# Fitting a nanobody to a YlmC/YmxH sporulation protein

How can a binder cover oily side chains without leaving nearby charges and backbone groups cut off from water and unpaired? That is the problem posed by this site on a YlmC/YmxH family sporulation protein from Eubacteriaceae. All structures here are computed, and every verdict on binding is a prediction drawn from a modelled interface, not a measurement.

Target: MHLEELKNRIIVNINNGEKLGVLGNCDLKIDEKQGKIEAVLIPQGKARKFFSGEVEYLTIPWDSIVKIGMDTIMVNLEK

Starting nanobody: QVQLVESGGGLVQAGGSLRLSCAASGLTGYPIVEGWFRQAPGKEREFVAAIDWTGSTEYADSVKGRFTISRDNSKNTQYLQMNSLKPEDTAVYYCAALVRSPDGSGSYTQYWGQGTQVTVSS

In silico complex, binder last:
């Protein structure tokens, strides 16, 4: 499965049903020594600030992904 | 290539309404945010309204309650409904979108339309 096939899928926290982001708009944190994806970085903040280049990120551990579905990427983020 | 095209500008009397459209083509991903800016002659470009990928909106204080931004994802088009227009709203209105850069830099690229003139007469 190629990353391009996942870019439009919505990331959802299965514990509360919250939509966290769209993968295509996220950054990835890579462990360069092992070549592994460590986390998905989801842009956060008020819409106006995105235009000023002040983008903050929510870090979603890669290993929190429980299922990749047809339309969604399901993560389990415990409070 | 990404292209943003505004339409719907024109001349309107104070108190009137106008709906601007911004059609996008060539997008390589979901915009994280879409919005409108305006620039009156001799003034700096100012923020008007924005809508993010979640549907959350933000407005400049000067337009809050009068302007509404919305998006039709099926048409890759955003709209700015402008009600209760005032002469002070006269400006060139630019739509904008922020899309993740395809070059792998982790940054975002801003795309801008060429602008549409809105003129509000008293």
């Amino acid at each position: 499965m190629h990353l391009e096939e996942l870019k439009n899928r919505i990331i959802v926290n299965i514990n509360n049903g919250e939509k966290l982001g769209v993968l295509g708009n996220c950054d990835l944190k890579i462990d360069e020594k092992q070549g592994k994806i460590e986390a998905v970085l989801i842009p956060q903040g008020k819409a106006r600030k995105f235009f000023s280049g002040e983008v903050e990120y929510l870090t979603i551990p890669w290993d929190s992904i429980v299922k990749i579905g047809m339309d969604t990427i399901m993560v389990n983020l415990e409070k | 290539q990404v292209q943003l095209v505004e339409s719907g500008g024109g001349l309107v009397q104070a108190g009137g309404s106008l709906r601007l459209s911004c059609a996008a083509s060539g997008l390589t991903g979901y915009p994280i945010v879409e919005g409108w800016f305006r620039q009156a002659p001799g003034k700096e470009r100012e923020f008007v309204a924005a809508i993010d990928w979640t549907g959350s909106t933000e407005y400049a204080d000067s337009v809050k309650g009068r302007f509404t931004i919305s998006r039709d994802n099926s048409k890759n088009t955003q709209y700015l409904q402008m009600n209760s227009l005032k002469p002070e709203d006269t400006a060139v209105y630019y739509c904008a979108a922020l899309v993740r850069s395809p070059d792998g830099s982790g940054s975002y690229t801003q795309y801008w339309g060429q602008g549409t003139q809105v003129t509000v007469s008293s």

Numbering is sequential along each chain. Each round changes the binding loops (CDRs) of the current lead, initially the starting nanobody, and only changes that come out ahead are kept.

## Across the three loops

Q: What does Q110H do in CDR3?

A: Predicted binding is about the same. Neither version docks reliably, so contacts offer no explanation.

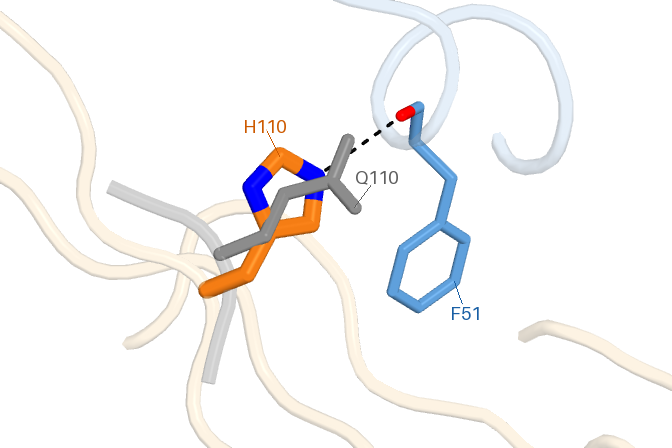
Q110H with target Phe51, showing the old side chain in gray, the new in orange and the target in blue. Here and below, any dashes link polar atoms that lie close in one sampled model; a bond that most other predictions lack is treated as absent in the text.

Q: What about Y30T/G35N/L98V/G106Y, spanning CDR1 and CDR3?

A: The set comes out behind in the prediction. With no dependable placement before or after, the cause is unclear.

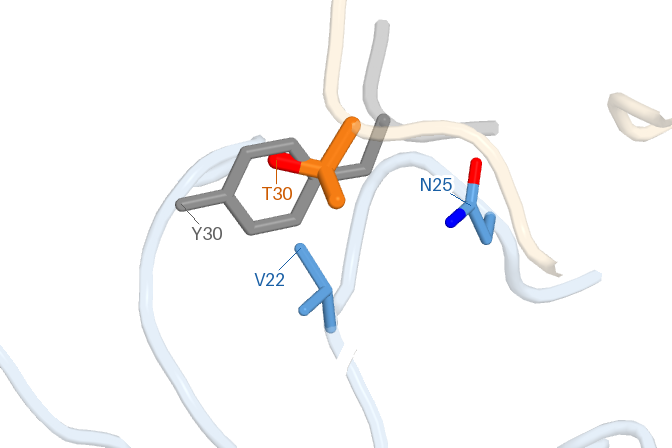
Y30T with target Val22 and Asn25.

Q: Does E34M, removing a CDR1 charge, matter?

A: The prediction stays about level, and the nanobody's position remains uncertain.

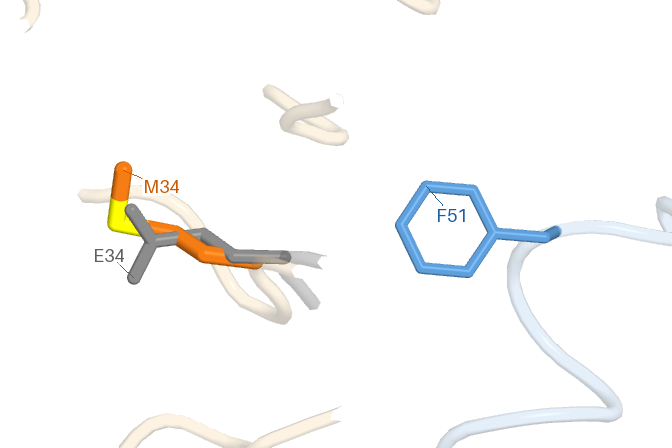
E34M with target Phe51.

Q: How does D52W/E58S/A97Y/Y108L fare in CDR2 and CDR3?

A: It is predicted to diminish binding, again without trustworthy contacts to interpret.

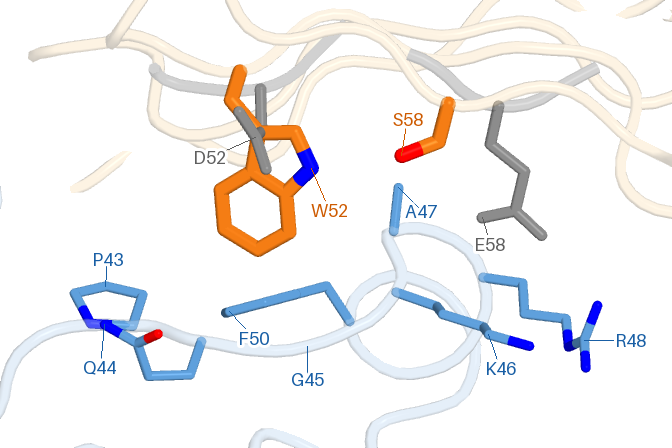
D52W/E58S with target Pro43 through Arg48 and Phe50.

## CDR2 and its neighbours

Q: What follows from D52T alone in CDR2?

A: It comes out ahead in the prediction and becomes the current lead. The nanobody now settles into a credible position, with its Thr52 against target Ala47 and Phe50. A small neutral side chain probably suits this oily patch better than aspartate, whose charge is costly to bury.

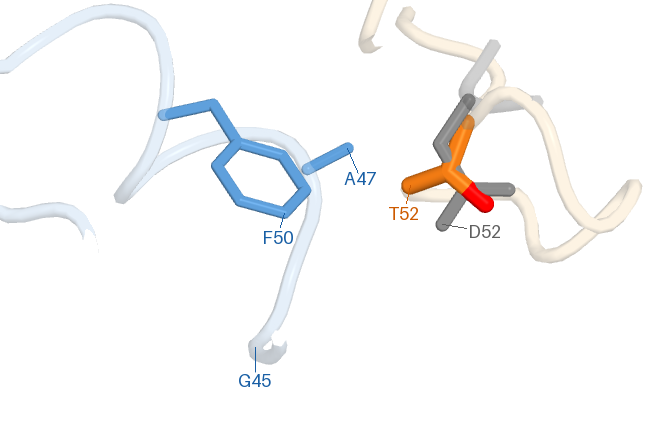
D52T with target Gly45, Ala47 and Phe50.

Q: And S56D, adding a charge to CDR2?

A: Predicted binding hardly moves. Neither side chain keeps a lasting contact with the target.

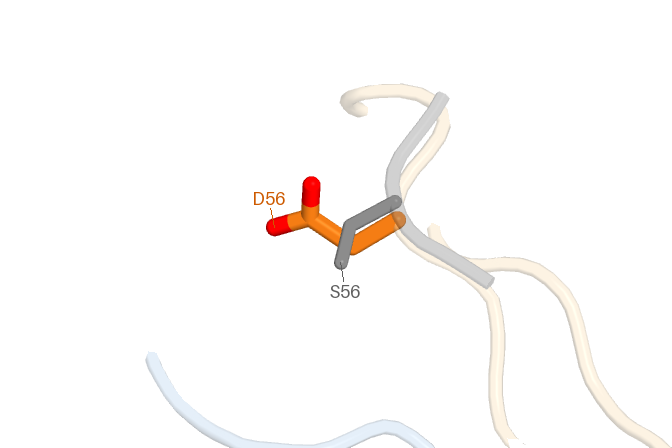
S56D, with no target residue close enough to draw.

Q: What does the extra bulk of A96V do in CDR3?

A: The prediction is roughly a tie. Both residues lie against target Phe51, and binder Ile32 gains contact with target Pro43 to no evident benefit.

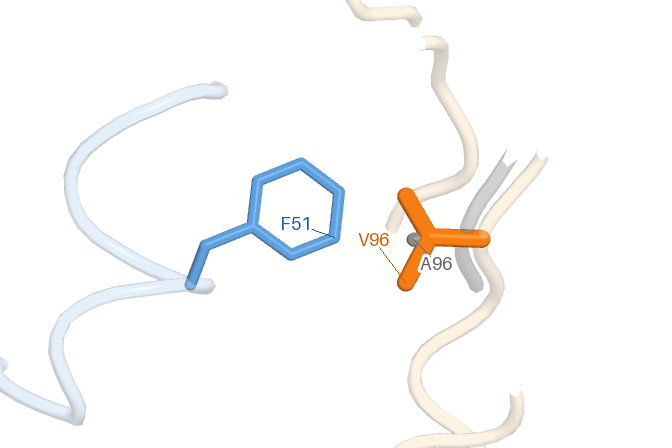
A96V with target Phe51.

Q: What happens when E58D shortens a CDR2 acid?

A: It comes out about even in the prediction. Both acids form a salt bridge with target Arg48 and hydrogen-bond to its backbone. Binder Tyr59 gains a backbone bond to that arginine, perhaps offsetting the acid's lost bond to target Ala47 and binder Thr52's lost contact with target Phe50.

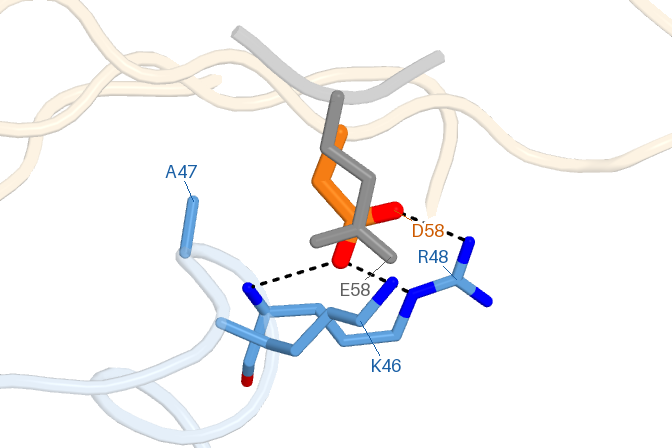
E58D with target Lys46, Ala47 and Arg48.

## Around CDR1 and CDR3

Q: How does V33L play out in CDR1?

A: It falls far behind in the prediction. Valine nestles against target Ala47, Phe50 and Phe51, whereas leucine leaves no reliable docking. The space is probably too tight for a longer side chain.

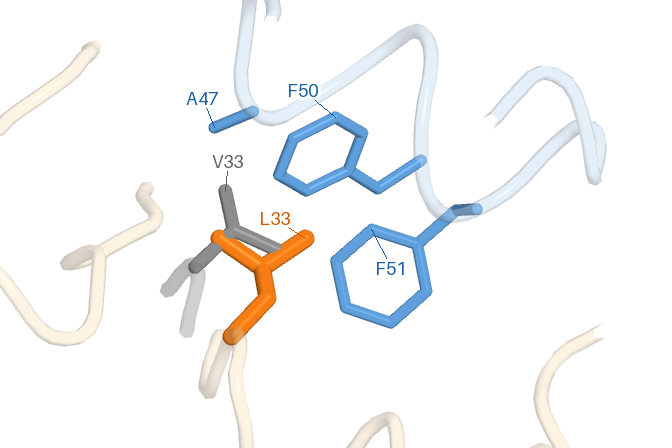
V33L with target Ala47, Phe50 and Phe51.

Q: What comes of I51F/T52S/L98D/R100Q in CDR2 and CDR3?

A: This round is predicted to diminish binding, and the placement becomes uncertain. In the current lead, Ile51 grazes target Ala47, Thr52 and Leu98 meet target Phe50, and Arg100 pairs with target Asp27. Losing that salt bridge or putting an acid beside a ring could hurt, but no change is isolated.

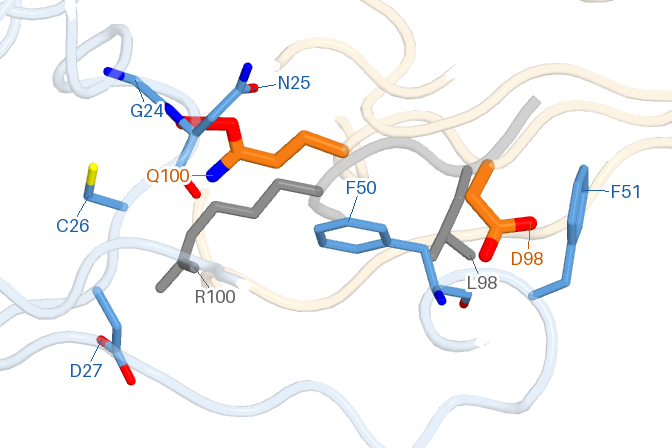
R100Q/L98D with target Gly24 through Asp27, Phe50 and Phe51.

Q: What about Y30P/S56D/L98A/Q110H, across all three loops?

A: The combination is predicted to boost binding and becomes the current lead. Binder Pro30 keeps a backbone bond to target Asn25 and adds packing against target Val22 and Gly24. Binder Ala98 only brushes the target phenylalanines, Asp56 skims target Ala47, and His110 adds a hydrogen bond to the backbone of target Phe51. Credit belongs to the set, although S56D and Q110H each make little difference alone in earlier designs.

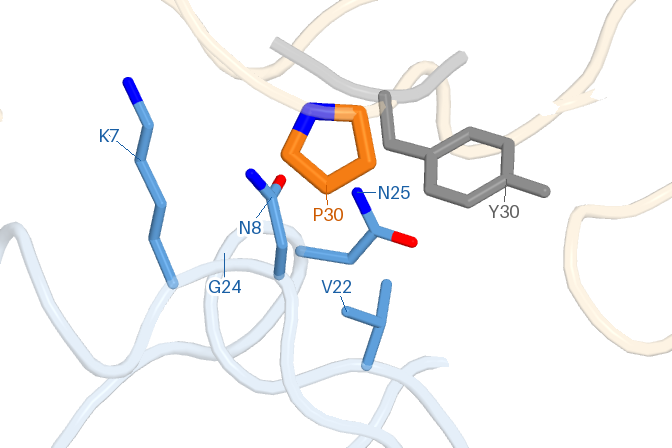
Y30P with target Lys7, Asn8, Val22, Gly24 and Asn25.

Q: What does another CDR1 proline, I32P, do?

A: It comes out behind in the prediction. Position 32 still meets target Asn25 and Phe50 but loses target Pro43, and binder Pro30 loses its packing and backbone bond. Proline may distort the loop, outweighing new CDR3 contacts.

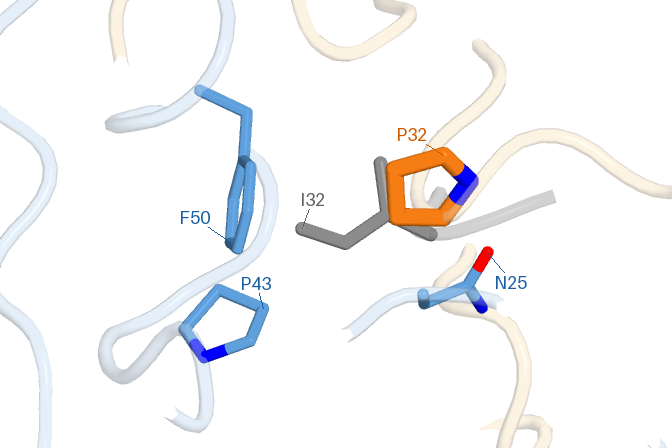
I32P with target Asn25, Pro43 and Phe50.

Q: What if R100D reverses a CDR3 charge?

A: It is predicted to diminish binding sharply. Arginine's salt bridge to target Asp27 disappears, along with any dependable placement. Repulsion between the two acids is a likely cause.

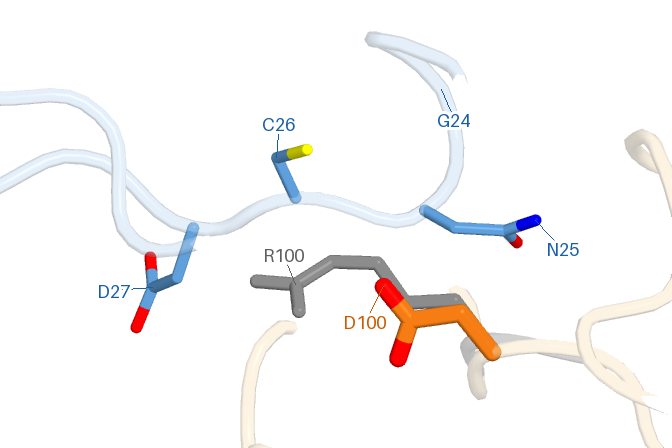
R100D with target Gly24, Asn25, Cys26 and Asp27.

Q: How does P30I/I32M fare in CDR1?

A: The pair comes out behind in the prediction. Binder Met32 keeps isoleucine's partners, but Ile30 misses target Gly24, while binder Thr52 and Thr54 lose target Phe50 and Lys19, respectively. CDR3 gains contacts, so the explanation is incomplete.

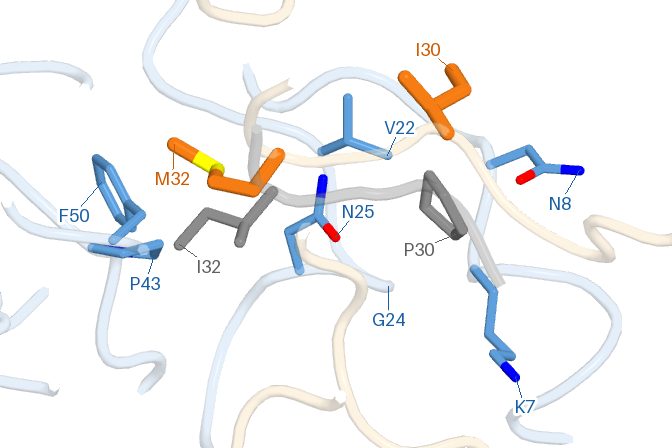
P30I/I32M with target Lys7, Asn8, Val22, Gly24, Asn25, Pro43 and Phe50.

## Facing the target's Ala47 to Phe51 stretch

Q: Does A50G, removing a CDR2 methyl group, matter?

A: Predicted binding is essentially unchanged. Alanine touches target Ala47 and Phe51, while glycine scarcely reaches the former. Binder Phe47 picks up target Phe51, possibly compensating.

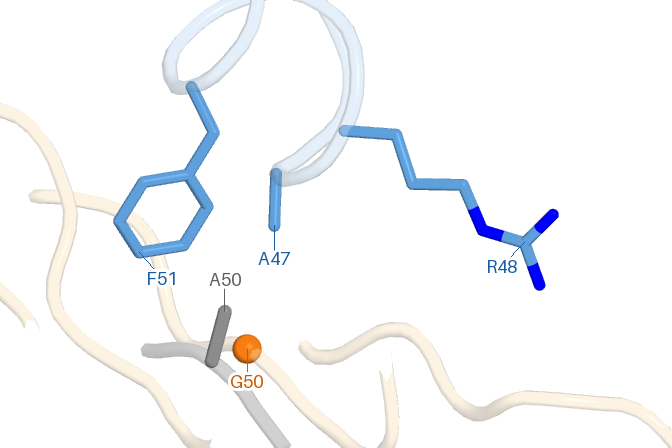
A50G with target Ala47, Arg48 and Phe51.

Q: What does E58D/Y108A do in CDR2 and CDR3?

A: It comes out ahead in the prediction, and both changes are kept. Binder Asp58 forms a salt bridge with target Arg48 that glutamate lacks in the preceding lead, and binder Tyr59 adds a backbone bond there. Binder Ala108 gives up tyrosine's bond to target Asn25 and only grazes target Gly53 and Val55. Since E58D alone is neutral earlier, the gain may depend on Y108A or the altered surroundings.

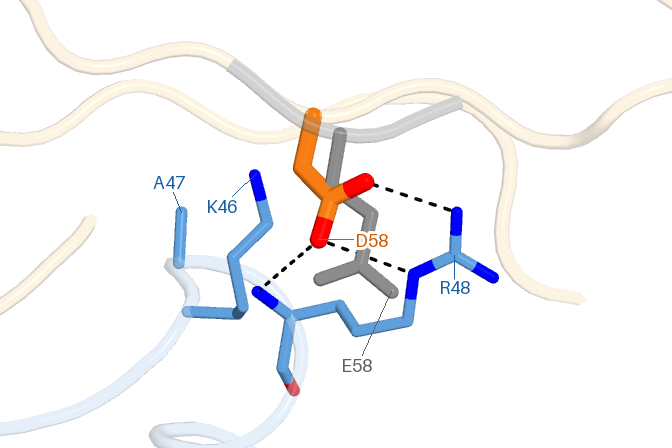
E58D with target Lys46, Ala47 and Arg48.

Q: And V33A in CDR1?

A: It is predicted to boost binding and joins the current lead. Alanine lets go of target Ala47 but keeps Phe50 and Phe51. Binder Arg100 and His110 gain bonds to the backbones of target Asn25 and Phe50, respectively. Taken with the leucine result, this suggests that less bulk lets the loops seat more closely.

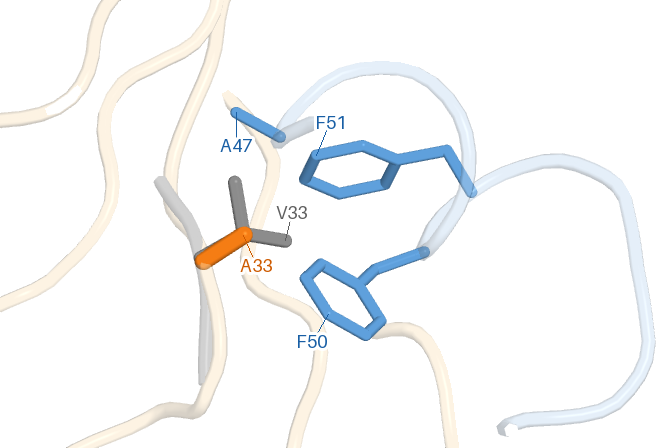
V33A with target Ala47, Phe50 and Phe51.

## Beside the target's Val22 strand

Q: What happens when W53D swaps a CDR2 ring for an acid?

A: It comes out ahead in the prediction and is kept. Both residues rest against target Val22, but aspartate also hydrogen-bonds to that residue's backbone and to target Asn25. These bonds plausibly outweigh the lost packing of binder Pro30 and the lost bond from binder Thr28 to target Lys7.

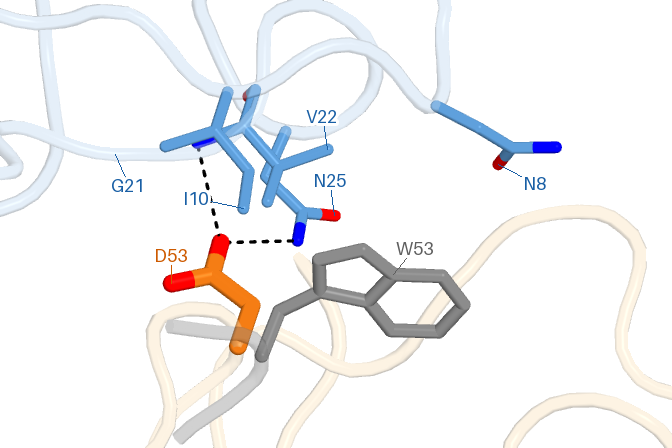
W53D with target Asn8, Ile10, Gly21, Val22 and Asn25.

## The whole interface

The best design carries Y30P/V33A/D52T/W53D/S56D/E58D/L98A/Y108A/Q110H and comes out far ahead of the start in the prediction, with a confidently modelled interface.

Final nanobody: QVQLVESGGGLVQAGGSLRLSCAASGLTGPPIAEGWFRQAPGKEREFVAAITDTGDTDYADSVKGRFTISRDNSKNTQYLQMNSLKPEDTAVYYCAAAVRSPDGSGSATHYWGQGTQVTVSS

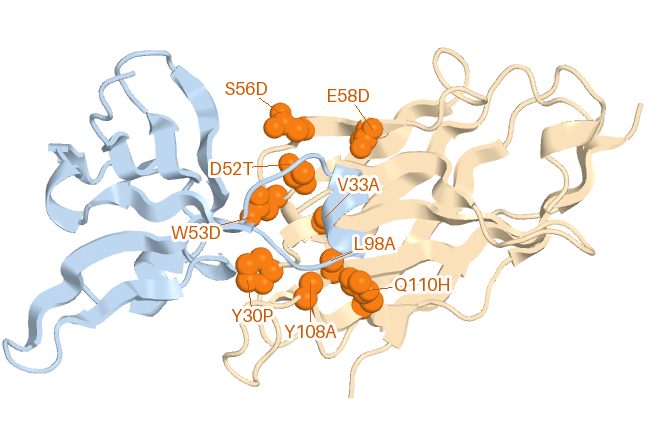
The final complex, with the target pale blue, the binder pale orange and side chains that differ from the start as orange spheres.

Around target Ala47, Phe50 and Phe51, the predictions favor compact, uncharged binder residues, most clearly Ala33 and Thr52. Binder Ile32, Ala96, Ala98, His110 and framework Phe37 complete the cover over the two rings.

Beside that patch, they favor complementary polar groups: binder Arg100 opposite target Asp27, an acid at binder position 58 opposite target Arg48, and binder Asp53 hydrogen-bonding to target Val22 and Asn25. The binder features they most clearly argue against are extra bulk at position 33, proline at 32 and a negative charge at 100.